Interviewer: How does a nanobody grip a helical surface that mixes acidic side chains with leucine, tryptophan and glycine? The target is a DUF2384 domain-containing protein from Acaryochloridaceae.

Target: MLNLPDSFDRFLTPEECAQIDQTLLPARDRFSIRIAVYSWRYLQEVSQGLGIGIAELQPQQIEDWLRQDSSLQANELADESFMDLFGRLLISSLVPLHKIAQQDSVEIEALTLPQIISWFENQVKATL

Starting nanobody: EVQLQASGGGFVQPGGSLRLSCAASGSISSANFVGWFRQAPGKEREFVSAIRIKGIEFSYYADSVKGRFTISRDNSKNTVYLQMNSLRAEDTATYYCAPQNPGSYGRDDAYWGQGTQVTVSS

Predicted structure:
């Protein structure tokens, strides 16, 4: 589940992966952080391309962007099922990203990896 | 940050063509995309097209222009182009180009410059 198509090679850097793996969280929660960071990174590309903030993106704009993204379409594994799942993950990730940004009084684009990680760590603690 | 200058506008009949240019006055190395936007009198600025300028080339179009407009880049001239074909009256607007930077709120950015007027009228 952590393996995205190689044609989209900007999801996570090795340093970002290491920072997430250094948490003491269970694998399930570390996976959720990876998804949030992947989504945050990709949504920044969409935001930059469209010239609007991540907070202003509508689901249809994200879906339309994915449909036209040739860097994803060049990968055999990026079939219709994968693209549908990825689109849903991107859209659902807006909820936690909004909350993190509001908590720290910053725009979503200004978030840092430590802020995202810390939020998920706190969410896990609140459920224990 | 770098300013981009749009040029190439003019008067054209419906069905005609124009090619707009977007030239950088310096390095645009911090931007991942260059976008074309347009604003008609009394309307909000709207997205037209964008092209990735770093890494794998990727071009994206608003539905209203897909199939009629083509965005491209010429790295040797540090310039992005917008080829506009099959122009319609509703394409009449001032056209702007702008770099799209990480963390920028491009919708409010003064990087829009003066733009270039495109008028489609018989």
């Amino acid at each position: 589940m952590l393996n995205l198509p190689d044609s989209f090679d900007r999801f996570l850097t090795p340093e970002e992966c290491a920072q997430i793996d250094q948490t003491l969280l269970p694998a399930r929660d570390r996976f959720s952080i990876r998804i949030a960071v992947y989504s945050w990174r990709y949504l920044q590309e969409v935001s930059q391309g469209l010239g609007i903030g991540i907070a202003e993106l509508q689901p249809q704009q994200i879906e339309d962007w994915l449909r036209q993204d040739s860097s994803l379409q060049a990968n055999e594994l990026a079939d219709e099922s994968f693209m549908d799942l990825f689109g849903r993950l991107l859209i659902s990730s807006l909820v936690p990203l909004h909350k993190i940004a509001q908590q720290d009084s910053v725009e979503i684009e200004a978030l840092t990896l430590p802020q995202i990680i810390s939020w998920f760590e706190n969410q896990v603690k609140a459920t224990l | 940050e770098v300013q981009l200058q749009a040029s190439g506008g003019g008067f054209v009949q419906p069905g005609g063509s124009l090619r707009l240019s977007c030239a950088a006055s310096g390095s645009i190395s911090s931007a991942n995309f260059v976008g074309w936007f347009r604003q008609a009198p009394g309307k909000e600025r709207e997205f037209v097209s964008a092209i990735r300028i770093k890494g794998i080339e990727f071009s994206y179009y608003a539905d209203s222009v897909k199939g009629r407009f083509t965005i491209s880049r010429d790295n040797s001239k540090n310039t992005v182009y917008l080829q506009m074909n099959s122009l319609r009256a509703e394409d009449t607007a001032t056209y702007y180009c702008a770099p799209q930077n990480p963390g920028s709120y491009g919708r409010d950015d003064a990087y829009w410059g003066q733009g270039t007027q495109v008028t489609v009228s018989s």

Designer: It must cover greasy patches while giving nearby polar groups partners. Every structure and outcome here is computed, not measured. Numbering runs sequentially along each chain, not by an antibody scheme.

Interviewer: What about swapping the binder's Phe58 to Tyr, in CDR2?

Designer: That mutant is predicted to bind far worse. Phe58 rests against the target's Trp65, Gln68 and Asp69, while the mutant has no reliable pose. Perhaps the added hydroxyl doesn't fit.

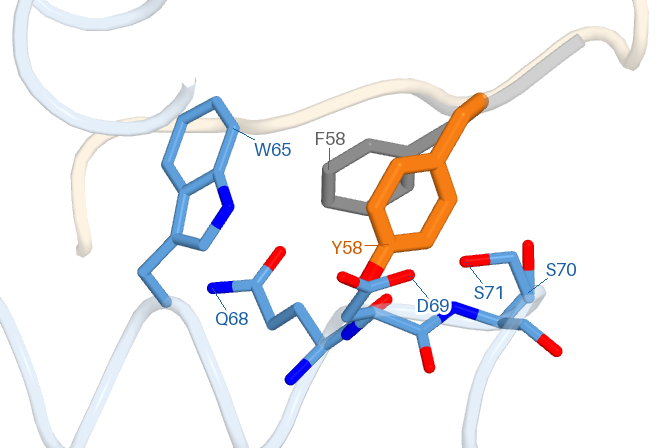
Phe58 to Tyr, overlaid on the earlier pose near Trp65, Gln68 and Asp69, with the old side chain gray, the new orange and target residues blue. Only one of the repeated predictions is pictured each time, with dashes for its possible hydrogen bonds; the text counts only contacts that most of the models share.

Interviewer: Phe33 to Tyr in CDR1, Arg52 to Lys in CDR2, and Asn101 to Tyr and Tyr105 to Asn in CDR3?

Designer: The set is predicted to be severely damaging. In the incumbent, our best design so far, Phe33 covers the target's Glu45, Gly49 and Trp65, Arg52 forms a salt bridge with Glu45, and the other two only graze the target. No clear pose emerges, and no single swap can be blamed.

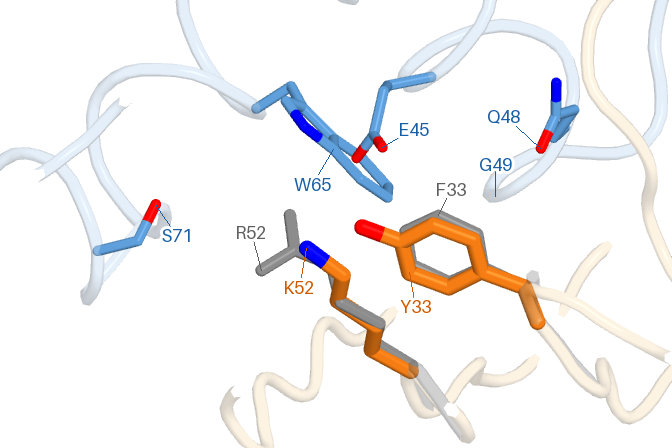
Phe33 to Tyr and Arg52 to Lys, overlaid on the earlier pose near Glu45, Gly49 and Trp65.

Interviewer: Ile56 to Glu, in CDR2?

Designer: Expect a weaker binder. Ile56 has no stable contact to lose, so contacts don't explain why the pose turns uncertain.

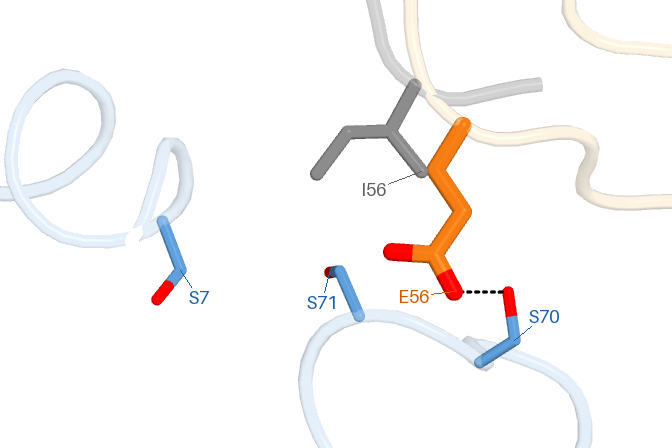
Ile56 to Glu, with the target's Ser7, Ser70 and Ser71.

Interviewer: Gln100 to Asn, in CDR3?

Designer: It is predicted to be tolerated, without gain. Either amide lies against the target's Gln48, though the binder's Pro102 loses that contact. Gln100 stays.

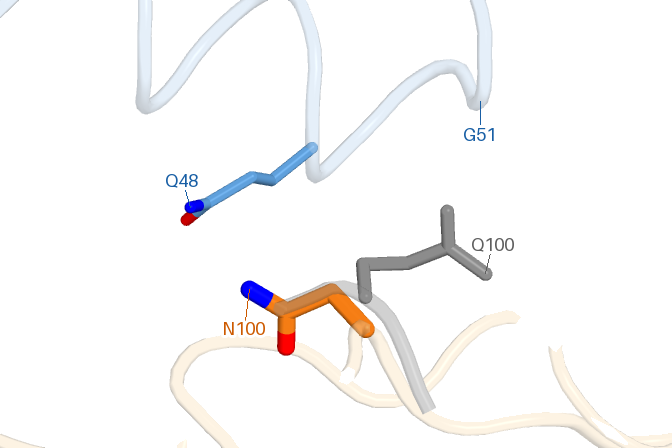
Gln100 to Asn, with the target's Gln48 and Gly51.

Interviewer: Arg52 to Ala?

Designer: This is expected to reduce affinity sharply. Alanine cannot pair with the target's Glu45, and no dependable pose remains, suggesting the salt bridge anchors the binder.

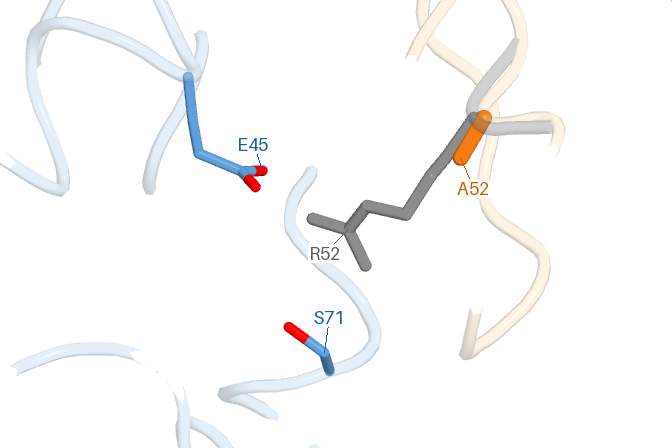
Arg52 to Ala, overlaid on the earlier pose near Glu45 and Ser71.

Interviewer: Phe33 to Met?

Designer: The swap is predicted to be harmless, but no improvement. Flexible, nonpolar methionine covers the same patch plus the target's Gln48, so a ring seems optional. The incumbent keeps Phe33.

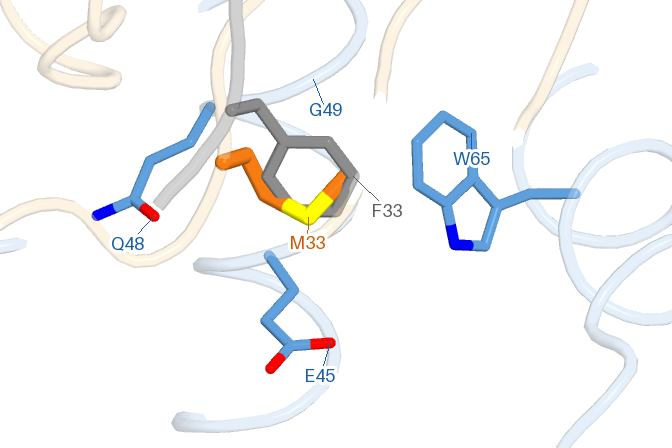
Phe33 to Met, with the target's Glu45, Gln48, Gly49 and Trp65.

Interviewer: Ala50 to Thr, in CDR2?

Designer: This mutant is predicted to bind better and becomes the incumbent. Alanine simply touches the target's Gly49. Threonine also hydrogen-bonds to that backbone and reaches Trp65. Glycine leaves its backbone accessible, which probably suits a short side chain with both a hydroxyl and a methyl.

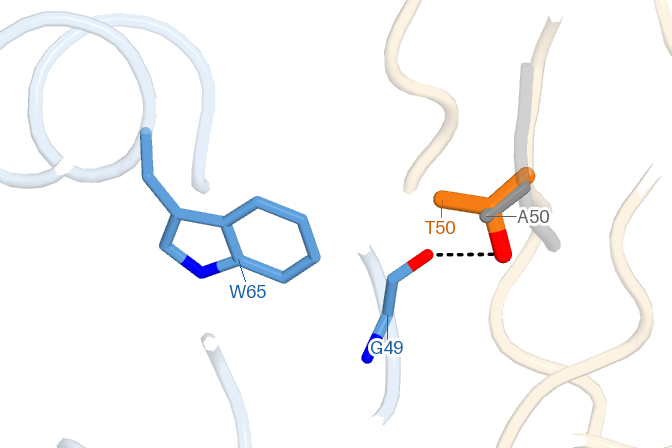
Ala50 to Thr, with the target's Gly49 and Trp65.

Interviewer: Phe33 to Asn, Gln100 to Asn, Tyr105 to Thr and, in CDR2, Ser59 to Ala?

Designer: Together they are predicted to be very harmful. In the incumbent, Phe33 covers its patch, Gln100 bonds to the target's Gln48 backbone, Tyr105 lies across Gly51, Ile52 and Gly53, and Ser59 brushes Gln68. The mutant has no convincing pose; shrinking two aromatics may remove too much packing.

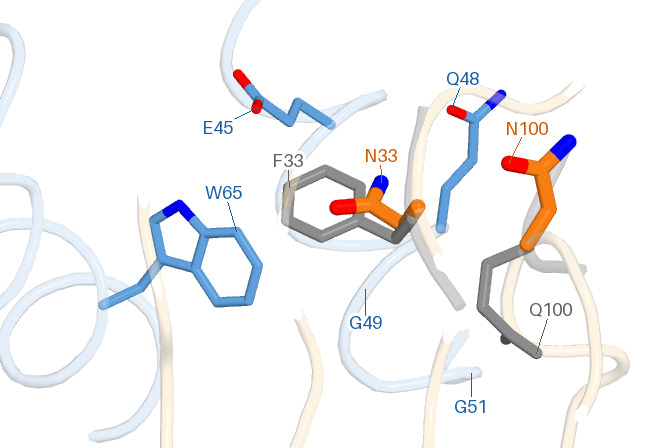
Phe33 to Asn and Gln100 to Asn, with the target's Glu45, Gln48, Gly49, Gly51 and Trp65.

Interviewer: Phe33 to Pro?

Designer: A much weaker binder is expected, with no trustworthy pose. Proline probably cannot span the target's Glu45, Gly49 and Trp65, and may distort the backbone.

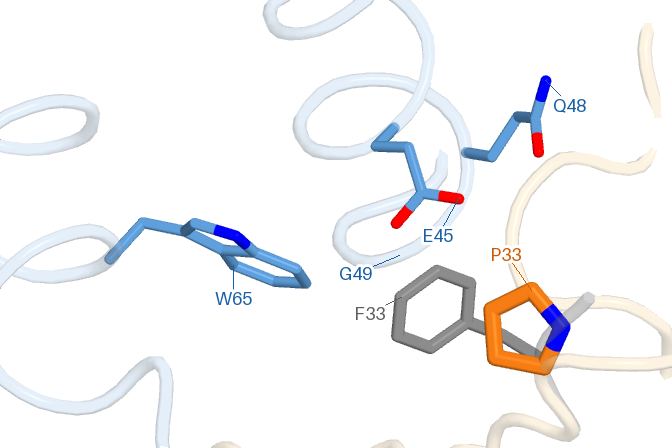
Phe33 to Pro, overlaid on the earlier pose near Glu45, Gly49 and Trp65.

Interviewer: Gln100 to Met?

Designer: That is expected to enhance affinity, and it joins Thr50 in the incumbent. The hydrogen bond to the target's Gln48 backbone gives way to packing on Leu50, a natural partner for methionine. The binder's Gly103 and Ser104 also gain backbone bonds to the target's Gly51, apparently outweighing a few contacts lost elsewhere.

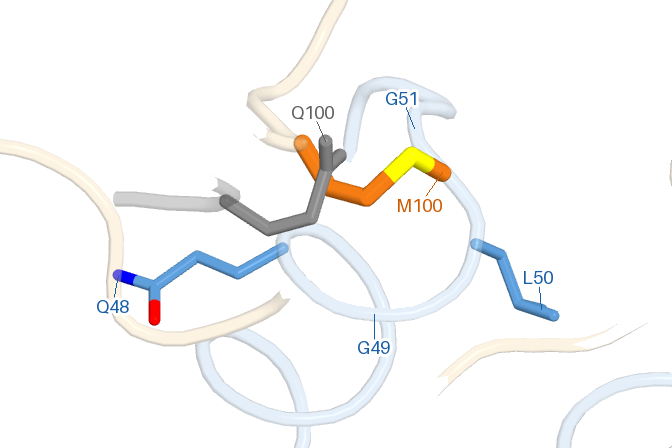
Gln100 to Met, with the target's Gln48, Leu50 and Gly51.

Interviewer: Phe33 to Lys?

Designer: Binding is predicted to be far worse, and the pose is unresolved. Although the target's Glu45 is nearby, replacing the ring may force a charge against Gly49 and Trp65.

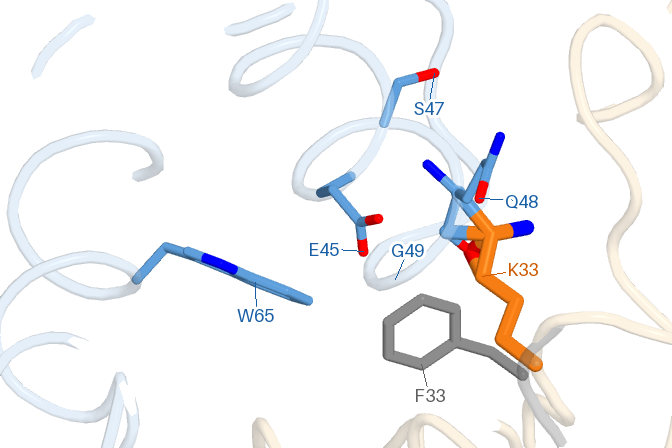
Phe33 to Lys, with the target's Glu45, Gln48, Gly49 and Trp65.

Interviewer: Phe33 to Tyr and Phe58 to Asn, with Gly106 to Ala and Asp109 to Tyr in CDR3?

Designer: The combination is predicted to be advantageous, so all four enter the incumbent. Tyr33 keeps its packing on the target's Gln48, Gly49 and Trp65 and hydrogen-bonds to Glu45. Asn58 trades ring packing for hydrogen bonds to Asp69 and Ser70. Positions 106 and 109 make no lasting contact before or after. The new bonds plausibly help, but no swap is isolated.

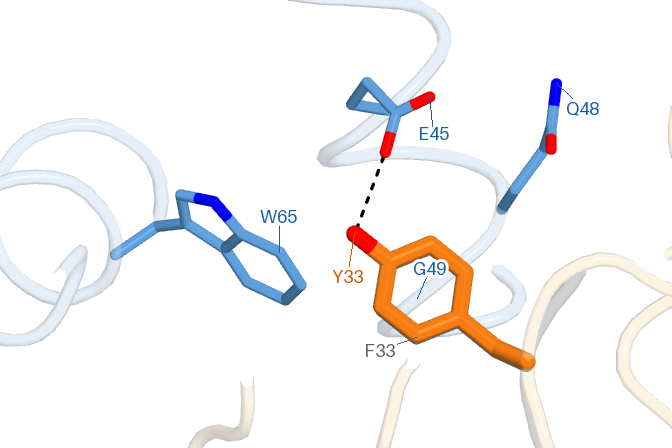
Phe33 to Tyr, with the target's Glu45, Gln48, Gly49 and Trp65.

Interviewer: Asn32 to Leu in CDR1, Arg52 to Tyr, Ser104 to Asn and Tyr105 to Ile?

Designer: This mutant is predicted to bind much worse. It docks differently. Position 32 leaves its hydrogen bond with the target's Gln48 for Asp64, Trp65 and Gln68, while 52 abandons Glu45 for Gln61 and Asp64. Ile105 moves from Gly51 to Gly49 and Trp65, and Asn104 loses a faint touch. Losing the salt bridge may contribute.

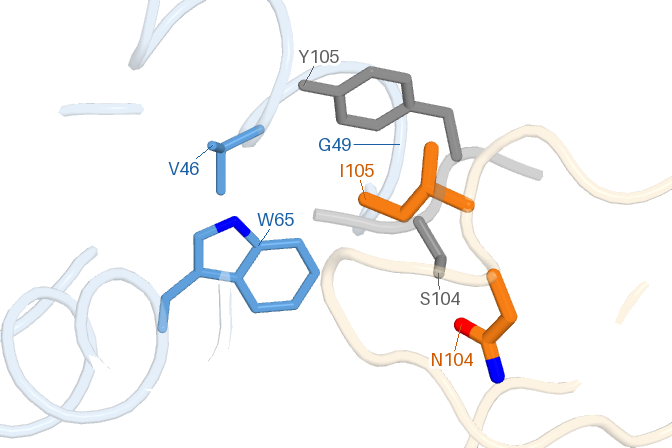
Tyr105 to Ile and Ser104 to Asn, with the old binder overlaid on the new pose near Val46, Gly49 and Trp65.

Interviewer: Ala31 to Val in CDR1, Tyr33 to Phe, Asn58 to Phe and Met100 to Asn?

Designer: These are expected to reduce affinity. Both phenylalanines pack, but the side-chain bonds from 33 and 58 to the target's Glu45, Asp69 and Ser70 disappear. Asn100 exchanges Leu50 packing for a bond to the Gln48 backbone. Position 31 stays out of contact. The cost may be shared.

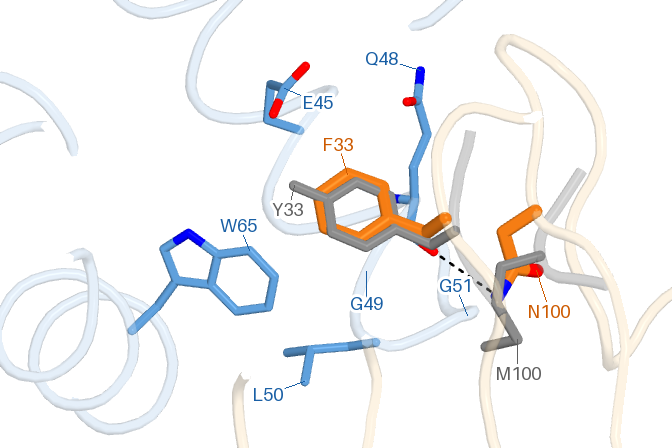
Tyr33 to Phe and Met100 to Asn, with the target's Glu45, Gln48, Leu50 and Trp65.

Interviewer: Tyr33 to Phe, Ser104 to Asn and, in CDR2, Glu57 to Lys and Ser59 to Thr?

Designer: The set is predicted to be tolerated, leaving the incumbent unchanged. Phe33 packs without bonding to the target's Glu45, and the other positions have marginal contact at most. Tyr33's hydroxyl therefore looks dispensable, unless another swap compensates.

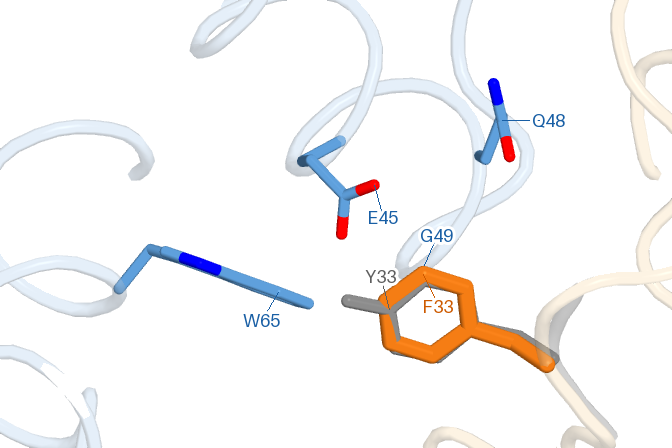
Tyr33 to Phe, with the target's Glu45, Gln48, Gly49 and Trp65.

Interviewer: Thr50 to Asn, Asn58 to Asp, Ser59 to Ala and Ser104 to Asn?

Designer: This is expected to be a weaker binder. Asn50 keeps threonine's contacts, and 59 and 104 remain peripheral. Asp58 still bonds to the target's Ser70 but puts negative charge beside Asp69. Repulsion is a plausible cause, though not isolated.

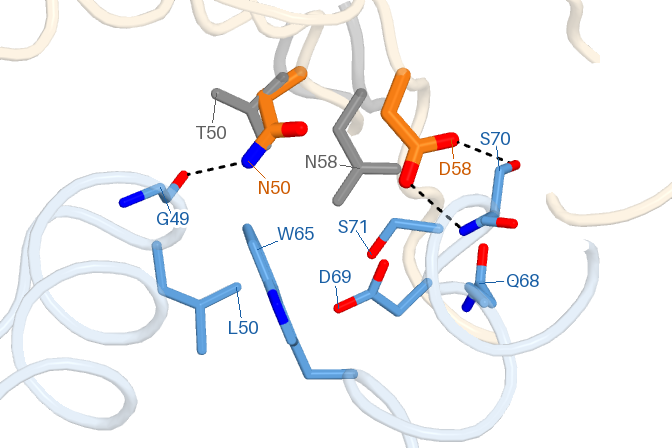
Asn58 to Asp and Thr50 to Asn, with the target's Gly49, Trp65, Asp69 and Ser70.

Interviewer: Which design comes out best?

Designer: The incumbent carrying Tyr33, Thr50, Asn58, Met100, Ala106 and Tyr109. It is predicted to bind far better than the start, with a confidently modelled interface.

Final nanobody: EVQLQASGGGFVQPGGSLRLSCAASGSISSANYVGWFRQAPGKEREFVSTIRIKGIENSYYADSVKGRFTISRDNSKNTVYLQMNSLRAEDTATYYCAPMNPGSYARDYAYWGQGTQVTVSS

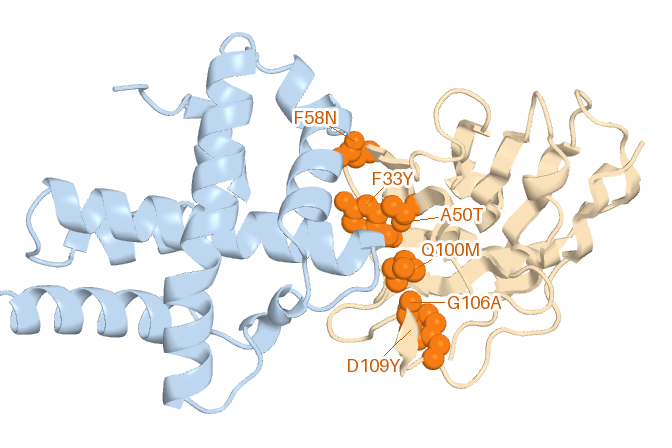
The final complex, with the target pale blue, the binder pale orange and side chains that differ from the start as orange spheres.

Interviewer: What does this target want from a binder?

Designer: The predictions favor arginine at binder position 52 to pair with the target's Glu45, a large uncharged side chain at 33 over Gly49 and Trp65, threonine at 50 for the Gly49 backbone, and methionine at 100 against Leu50. Asparagine at 58 appears to suit Asp69 and Ser70. The binder's Asn32 bonds to Gln48, and its framework residues Phe47 and Tyr60 cover Leu50, though their individual worth is untested. The predictions argue against proline or lysine at 33, tyrosine at 58, glutamate at 56, removing Arg52 and, less certainly, placing an acid beside the target's Asp69.